Mutating a minibinder against a Herbaspirillum repeat protein

The target is a tetratricopeptide repeat protein from Herbaspirillum, or possibly one domain of it.

Target sequence: MTPIHFGIRQFISSTFKTVTRVYRSRLQPKAQGINEPADIIEGKSVIDLSVTPLHGVENGEGMMENRTAEQWHNFALYLINQNDFENACQAFSCAISLAPSSHIYQNNYGQALDEIKKYEQALAAFDRSISLCPNYFHPWNNKAMTLVRMGRLSEAIRVYQKMADWDW

The starting design is a 70-residue minibinder with three helices.

Starting sequence: MTLEERKELISAFLAANMGPLIPSKGEKDDPQVIEIKRKFAEHRKQIKNAKSDEEVERLTDAMEEYIDSL

Predicted complex (target, then binder):
């Protein structure tokens, strides 16, 4: 049997655990720090958080004033690594203003907004990502998960049903 | 969340995630991909027929073990 690709395996495992964590936490009699930051961080592997800021230059303090969209995006990823999600959102906004048609930046922006519990803004960013590239899977899944976190289960199920019917 | 809502969410998630596993048309015939899709479909049927939260939990544990074995 041919081994499945590591990235696909990690994606399936992380995403499945995120969904089932909602069930498990509601089934457990005591919510004793079933705090899922580690599981959410594993879910974040869906948004290419593998980029660690390059040594010394990409933290925004040593960069030129004429940052490109990619430089702003990398800075936002660095800020996520520092758990500075509010400033990460600002850096993503800068990246988007310079590359407004990037479905990847919109998706990553939406995930940063979700981290600071700005769920309606996160949904809007995911919808923009989907509009820009409907075949890009991540914002669909992220939208559904944000809806689950908001308690909007019927809407989340409808998103998953649309995904299941989509010609990937 | 009611039992039925929980079952619907898991079922919809499994159906939604069967497609993105294959990045190209040539890989749709890969025996490993076919088997993974078969396991997802099987788990989906088991969840649909579950009668209790305990059964859903047991089925979920089994599916997580399968995924971890990949």
């Amino acid at each position: 049997m041919t081994p499945i690709h590591f990235g696909i395996r990690q994606f399936i495992s992380s995403t499945f655990k995120t969904v089932t964590r909602v069930y498990r936490s509601r089934l457990q009699p005591k919510a004793q720090g079933i705090n899922e930051p580690a599981d959410i961080i594993e879910g974040k592997s869906v948004i290419d958080l593998s980029v660690t800021p390059l040594h010394g230059v990409e933290n925004g303090e040593g960069m030129m004033e004429n940052r490109t969209a990619e430089q702003w995006h990398n800075f936002a990823l660095y800020l996520i690594n520092q758990n500075d999600f509010e400033n990460a959102c600002q850096a993503f906004s800068c990246a988007i203003s310079l590359a407004p048609s990037s479905h990847i930046y919109q998706n990553n922006y939406g995930q940063a907004l979700d981290e600071i519990k700005k769920y309606e803004q996160a949904l809007a960013a995911f919808d923009r990502s989907i509009s820009l590239c409907p075949n890009y899977f991540h914002p669909w899944n992220n939208k559904a998960m944000t809806l689950v976190r908001m308690g909007r289960l019927s809407e989340a199920i409808r998103v998953y049903q649309k995904m299941a019917d989509w010609d990937w | 969340m009611t039992l039925e809502e929980r079952k619907e969410l898991i079922s919809a998630f499994l159906a939604a995630n069967m497609g993105p596993l294959i990045p190209s048309k040539g890989e749709k015939d890969d025996p490993q991909v076919i088997e993974i899709k078969r396991k997802f479909a099987e788990h989906r049927k088991q969840i649909k027929n579950a009668k209790s939260d305990e059964e859903v939990e047991r089925l979920t544990d089994a599916m997580e073990e399968y995924i971890d074995s990949l």

The site on the target is largely helical and hydrophobic. One side includes I12, F16, V19, Y23 and the charged R24, and the other includes V148, L153, I157, Y160 and M163. The binder meets it mainly through helices 1 and 3.

All structures and outcomes here come from computation, and none from experiment. Each trial makes one mutation in the parent, the best design so far, and only an improvement replaces that parent.

1. What does L to M at position 9 do? In binder helix 1, L9 rests against the target's V19, V148 and Y160. Result: The predicted effect is negative. The mutant cannot be placed reliably, so its contacts are unknown. Branched leucine may fill this hydrophobic patch better than flexible methionine.

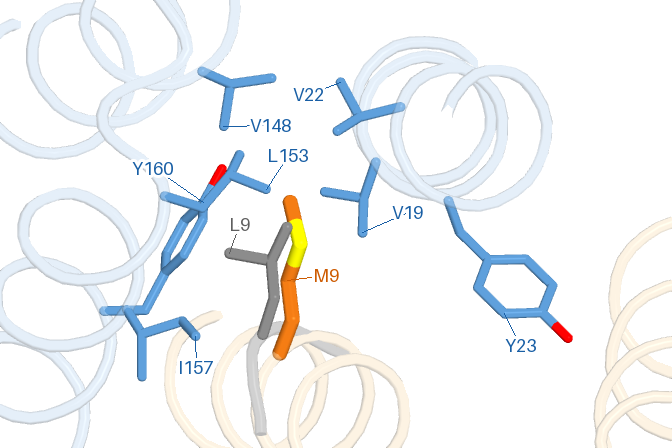
L to M at binder position 9 near target V19, V148 and Y160, with the old side chain gray, the new one orange and target residues blue. Throughout, dashed lines are the polar contacts of just the one model drawn; the text counts only contacts that most of the models share.

2. How does A to V at position 16 fare? The methyl group of A16, in helix 1, lies against the target's Y160 and M163. Result: The mutant is expected to be a much weaker binder. No dependable model of the complex emerges, and a likely reason is too little room for valine's branches.

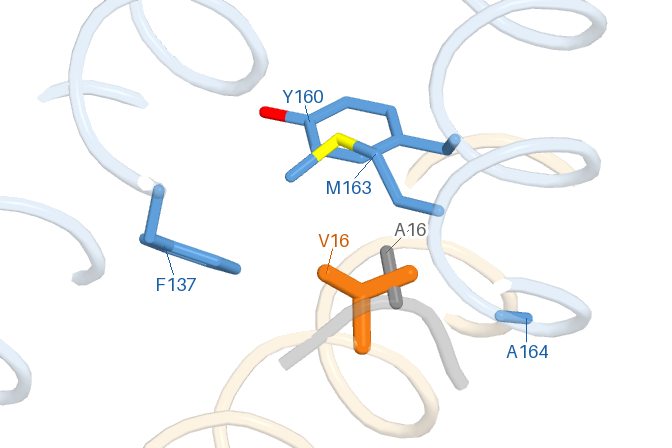
A to V at binder position 16, with target F137, Y160, M163 and A164.

3. What about A to S at position 16? This adds a hydroxyl to the methyl that meets the target's Y160 and M163. Result: The predicted effect is negative, though milder than with valine. The binding arrangement is uncertain. Even one added atom may crowd this spot, and a hydroxyl is costly to bury.

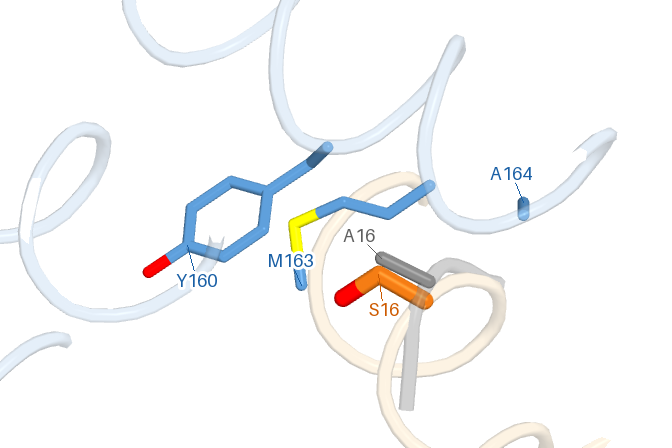
A to S at binder position 16, with target Y160, M163 and A164.

4. What follows from K to F at position 7? K7, in helix 1, has no lasting contact with the target. Result: A weaker binder is expected. Its position on the target is unresolved, and the parent's contacts offer no explanation.

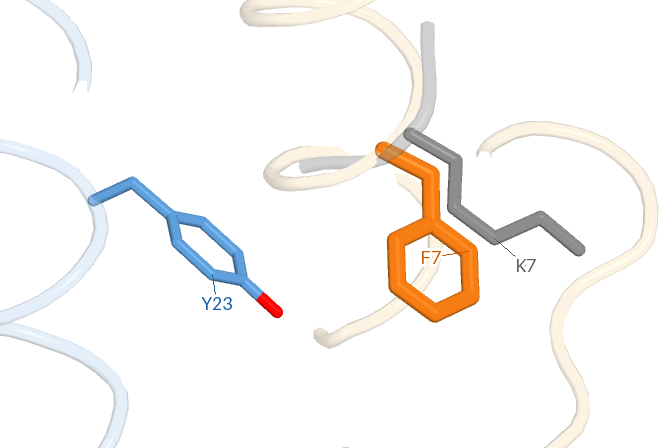
K to F at binder position 7, with target Y23.

5. How does A to Y at position 15 turn out? A15, in helix 1, only grazes the target's A164. Result: The predicted effect is negative. There is no trustworthy structure to inspect, but the large ring may not fit at this edge of the interface.

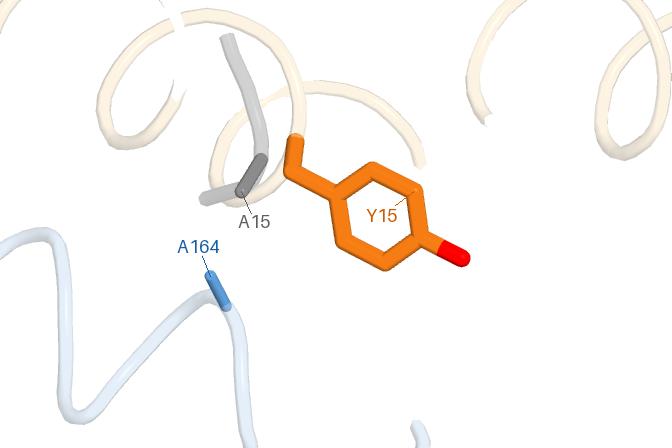
A to Y at binder position 15, with target A164.

6. What does Q to E at position 32 do? Q32, in helix 2, touches the target's P3 and I4 and hydrogen bonds to the I4 backbone. Result: Predicted binding is essentially unchanged, and the parent stays. E32 lies against the target's H5 instead, and binder D30 gains a hydrogen bond to H5. Binder E57 loses its salt bridge to target R24, so gains and losses may cancel.

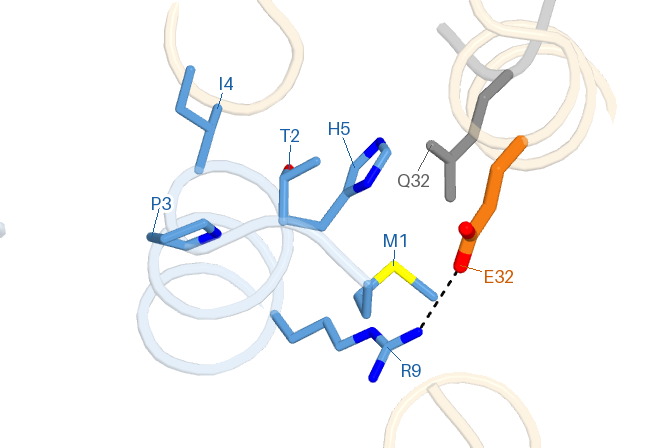
Q to E at binder position 32, with target P3, I4 and H5.

7. What happens with I to P at position 10? I10, in helix 1, leans on the target's Y23. Result: This is expected to be a weaker binder, with no settled placement. Proline lacks a backbone NH for helical hydrogen bonding and probably distorts the helix.

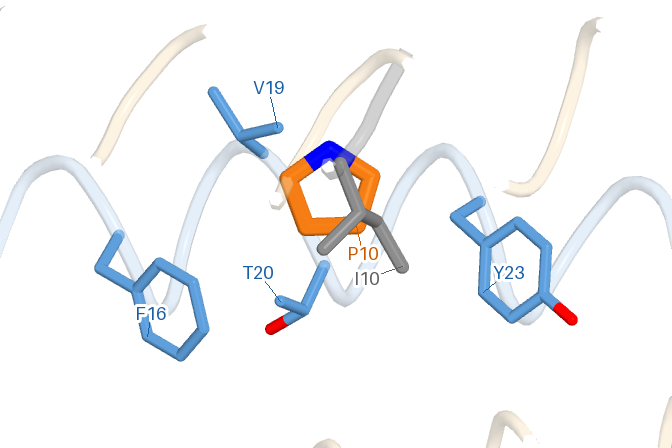
I to P at binder position 10, with target F16, V19, T20 and Y23.

8. How does A to I at position 16 fare? A branched hydrocarbon replaces the methyl beside the target's Y160 and M163. Result: The predicted effect is strongly negative. No reliable complex is found, which fits the crowding inferred for valine.

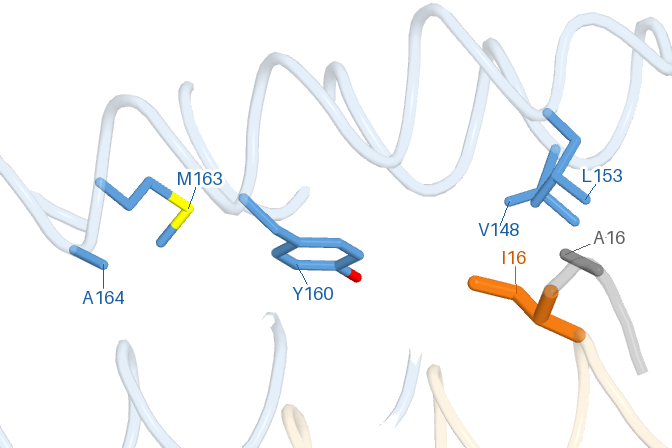
A to I at binder position 16, with target Y160, M163 and A164.

9. What comes of K to P at position 25? K25, in helix 1, makes no consistent contact with the target. Result: The predicted effect is neutral, so the parent is retained. P25 also stays clear of the target, while binder T60 gains a contact with target R24. Proline may be tolerated because this position lies outside the core of the interface.

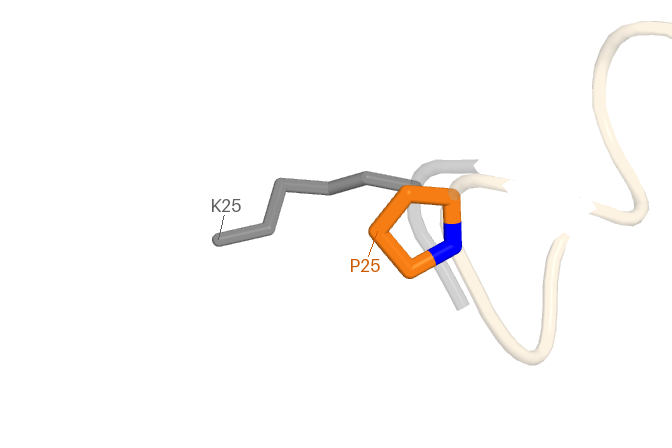
K to P at binder position 25, with no target residue near enough to show.

10. What does A to L at position 16 do? Leucine branches farther from the backbone than isoleucine, and it replaces the same methyl against the target's Y160 and M163. Result: A much weaker binder is expected, again without a dependable placement. Bulk seems to be the obstacle wherever the branch falls.

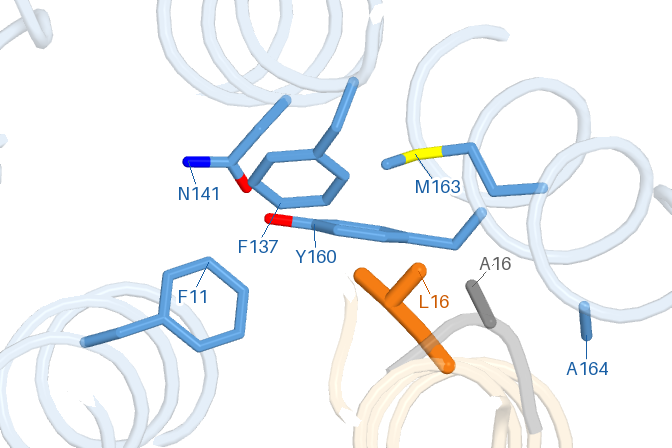
A to L at binder position 16, with target F137, Y160, M163 and A164.

11. What does A to G at position 16 do? This removes the methyl that meets the target's Y160 and M163. Result: The mutant is expected to be a much stronger binder and becomes the parent. The binder shifts, and G16 only brushes the target's Y160, M163, A164 and W168. Binder F13 and N17 now reach target I12, which binder I67 leaves, and N17 hydrogen bonds to target N141. Glycine usually destabilizes helices, but here the missing side chain probably lets helix 1 seat better.

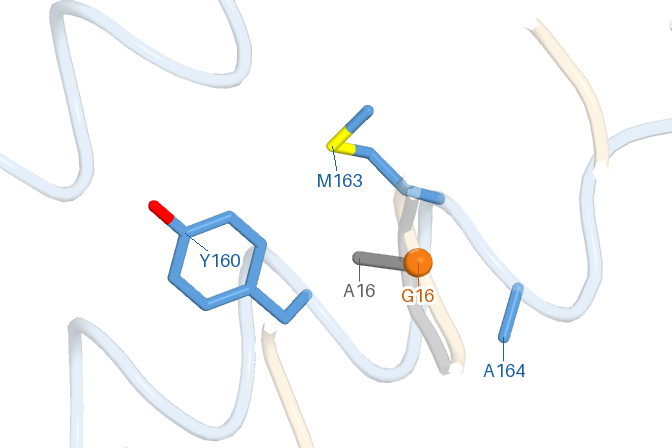
A to G at binder position 16, with target Y160, M163 and A164.

12. How does F to I at position 13 turn out? In helix 1, the F13 ring touches the target's I12, F16, V19 and Y160. Result: The predicted effect is negative. Of those partners, isoleucine keeps only V19 and Y160. The binder moves, and its N17 trades target I12 and N141 for T15. The broad ring seems needed to span both sides of the site.

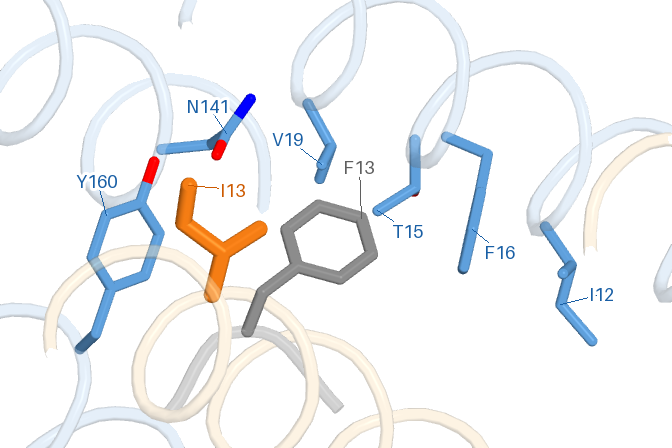
F to I at binder position 13, with target I12, F16, V19 and Y160.

13. What follows from N to K at position 17? N17, in helix 1, sits against the target's I12 and hydrogen bonds to N141. Result: Expect a weaker binder. K17 hydrogen bonds to the target's T15, N141 and F11 backbone, yet binder A12, F13 and I36 lose their contacts with target Y160, I12 and I4, respectively. The longer, charged side chain may gain its bonds at the expense of nearby packing.

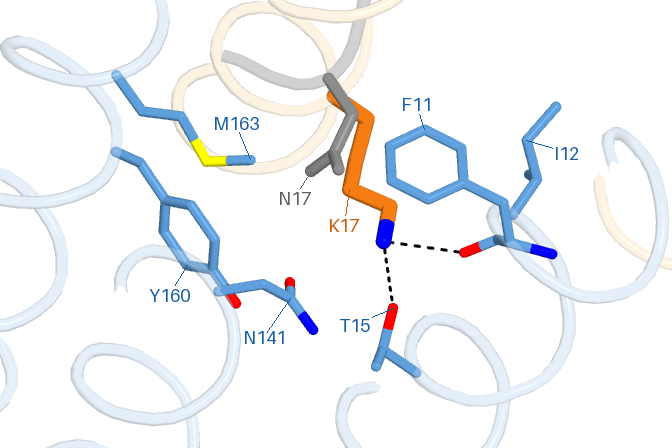
N to K at binder position 17, with target F11, I12, T15 and N141.

14. What about G to W at position 16? G16 makes only glancing contact with the target's Y160, M163, A164 and W168. Result: The predicted effect is strongly negative. The complex cannot be modelled with confidence, probably because the large ring system blocks the close approach that glycine allows.

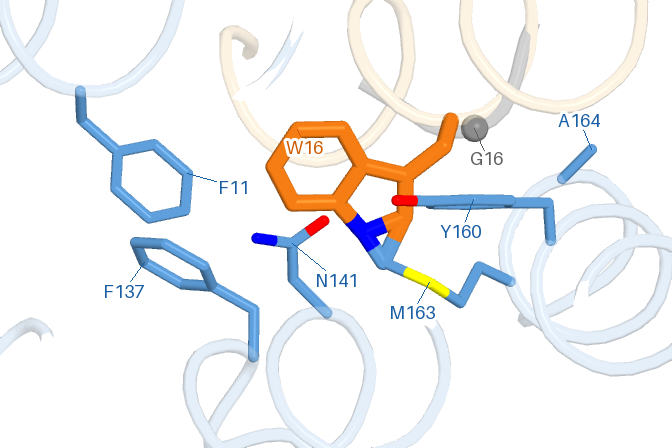
G to W at binder position 16, with target F137, Y160, M163 and A164.

15. What happens with L to R at position 70? In the current parent, this terminal loop residue touches the target's I4. Result: The prediction hardly moves, and the parent stays. R70 finds no steady partner, and binder V33 and I36 lose contact with target P3 and I4. These peripheral contacts appear to contribute little.

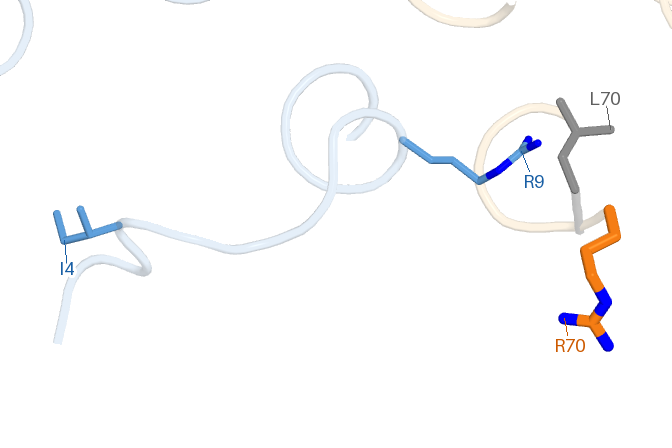
L to R at binder position 70, with target I4 and R9.

16. How does N to L at position 17 fare? A hydrocarbon of similar size replaces the amide that touches the target's I12 and hydrogen bonds to N141. Result: The mutant is expected to be a much weaker binder. L17 contacts the target's I12 and F137 but cannot bond to N141, and binder F13 loses target I12. Together with the lysine trial, this suggests that the position needs both polarity and a compact shape.

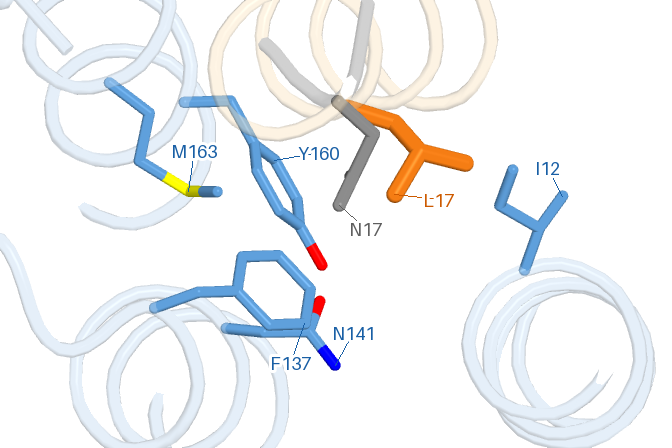
N to L at binder position 17, with target I12, F137 and N141.

17. What does K to F at position 25 do? In the current parent, K25 just skims the target's D167 and W168. Result: The predicted effect is positive, and the mutant becomes the parent. F25 has no persistent target contact, and binder V33 and I36 lose target P3 and I4. The contacts do not account for the gain.

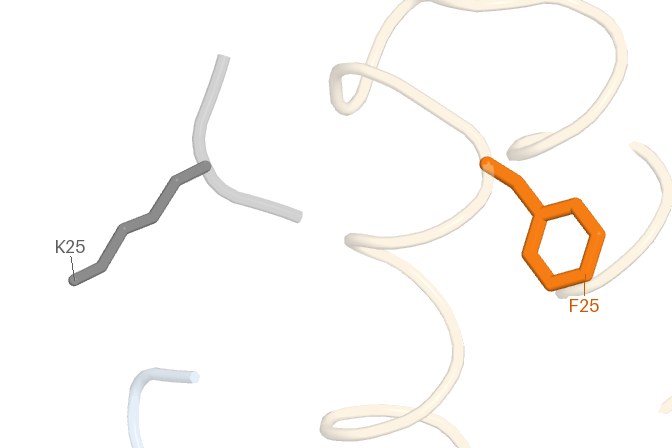
K to F at binder position 25, with the old binder overlaid on the new pose and no target residue near enough to show.

The best design carries two mutations, A to G at position 16 and K to F at position 25. It is expected to be a much stronger binder than the starting design, and its interface is modelled with confidence.

Final sequence: MTLEERKELISAFLAGNMGPLIPSFGEKDDPQVIEIKRKFAEHRKQIKNAKSDEEVERLTDAMEEYIDSL

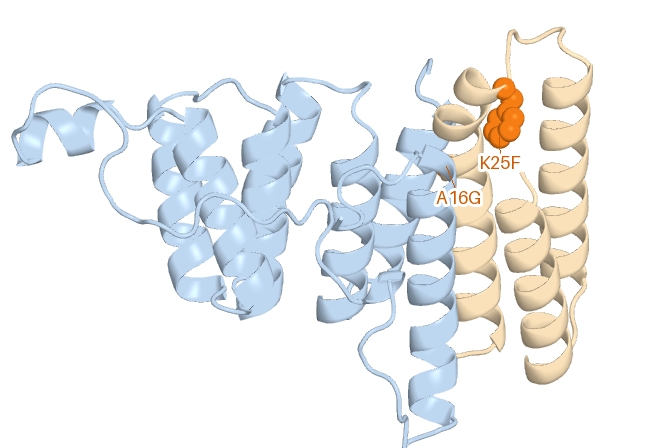
The whole final complex, with the target pale blue, the binder pale orange and side chains that differ from the start as orange spheres.

For this target, the predictions favor a closely seated helix 1 with leucine at position 9, against the target's V19, V148, L153 and Y160, and an aromatic ring at 13, spanning the target's I12, F16, V19 and Y160. They favor glycine at 16 and a compact hydrogen-bonding residue, asparagine, at 17 facing target N141. Phenylalanine at 25 helps for reasons that remain unclear.

In the final model, helix 3 covers target F16 with the binder's T60, M63, E64 and I67, while acidic E57, D61 and D68 form salt bridges with the target's R24 and K17. These positions are untested. Contacts with the target's P3 and I4 look dispensable.

The predictions argue against any side chain at binder position 16, especially a bulky one, and against lysine or leucine at 17. They also disfavor methionine at 9, isoleucine at 13, proline at 10, and the aromatic rings tried at 7 and 15.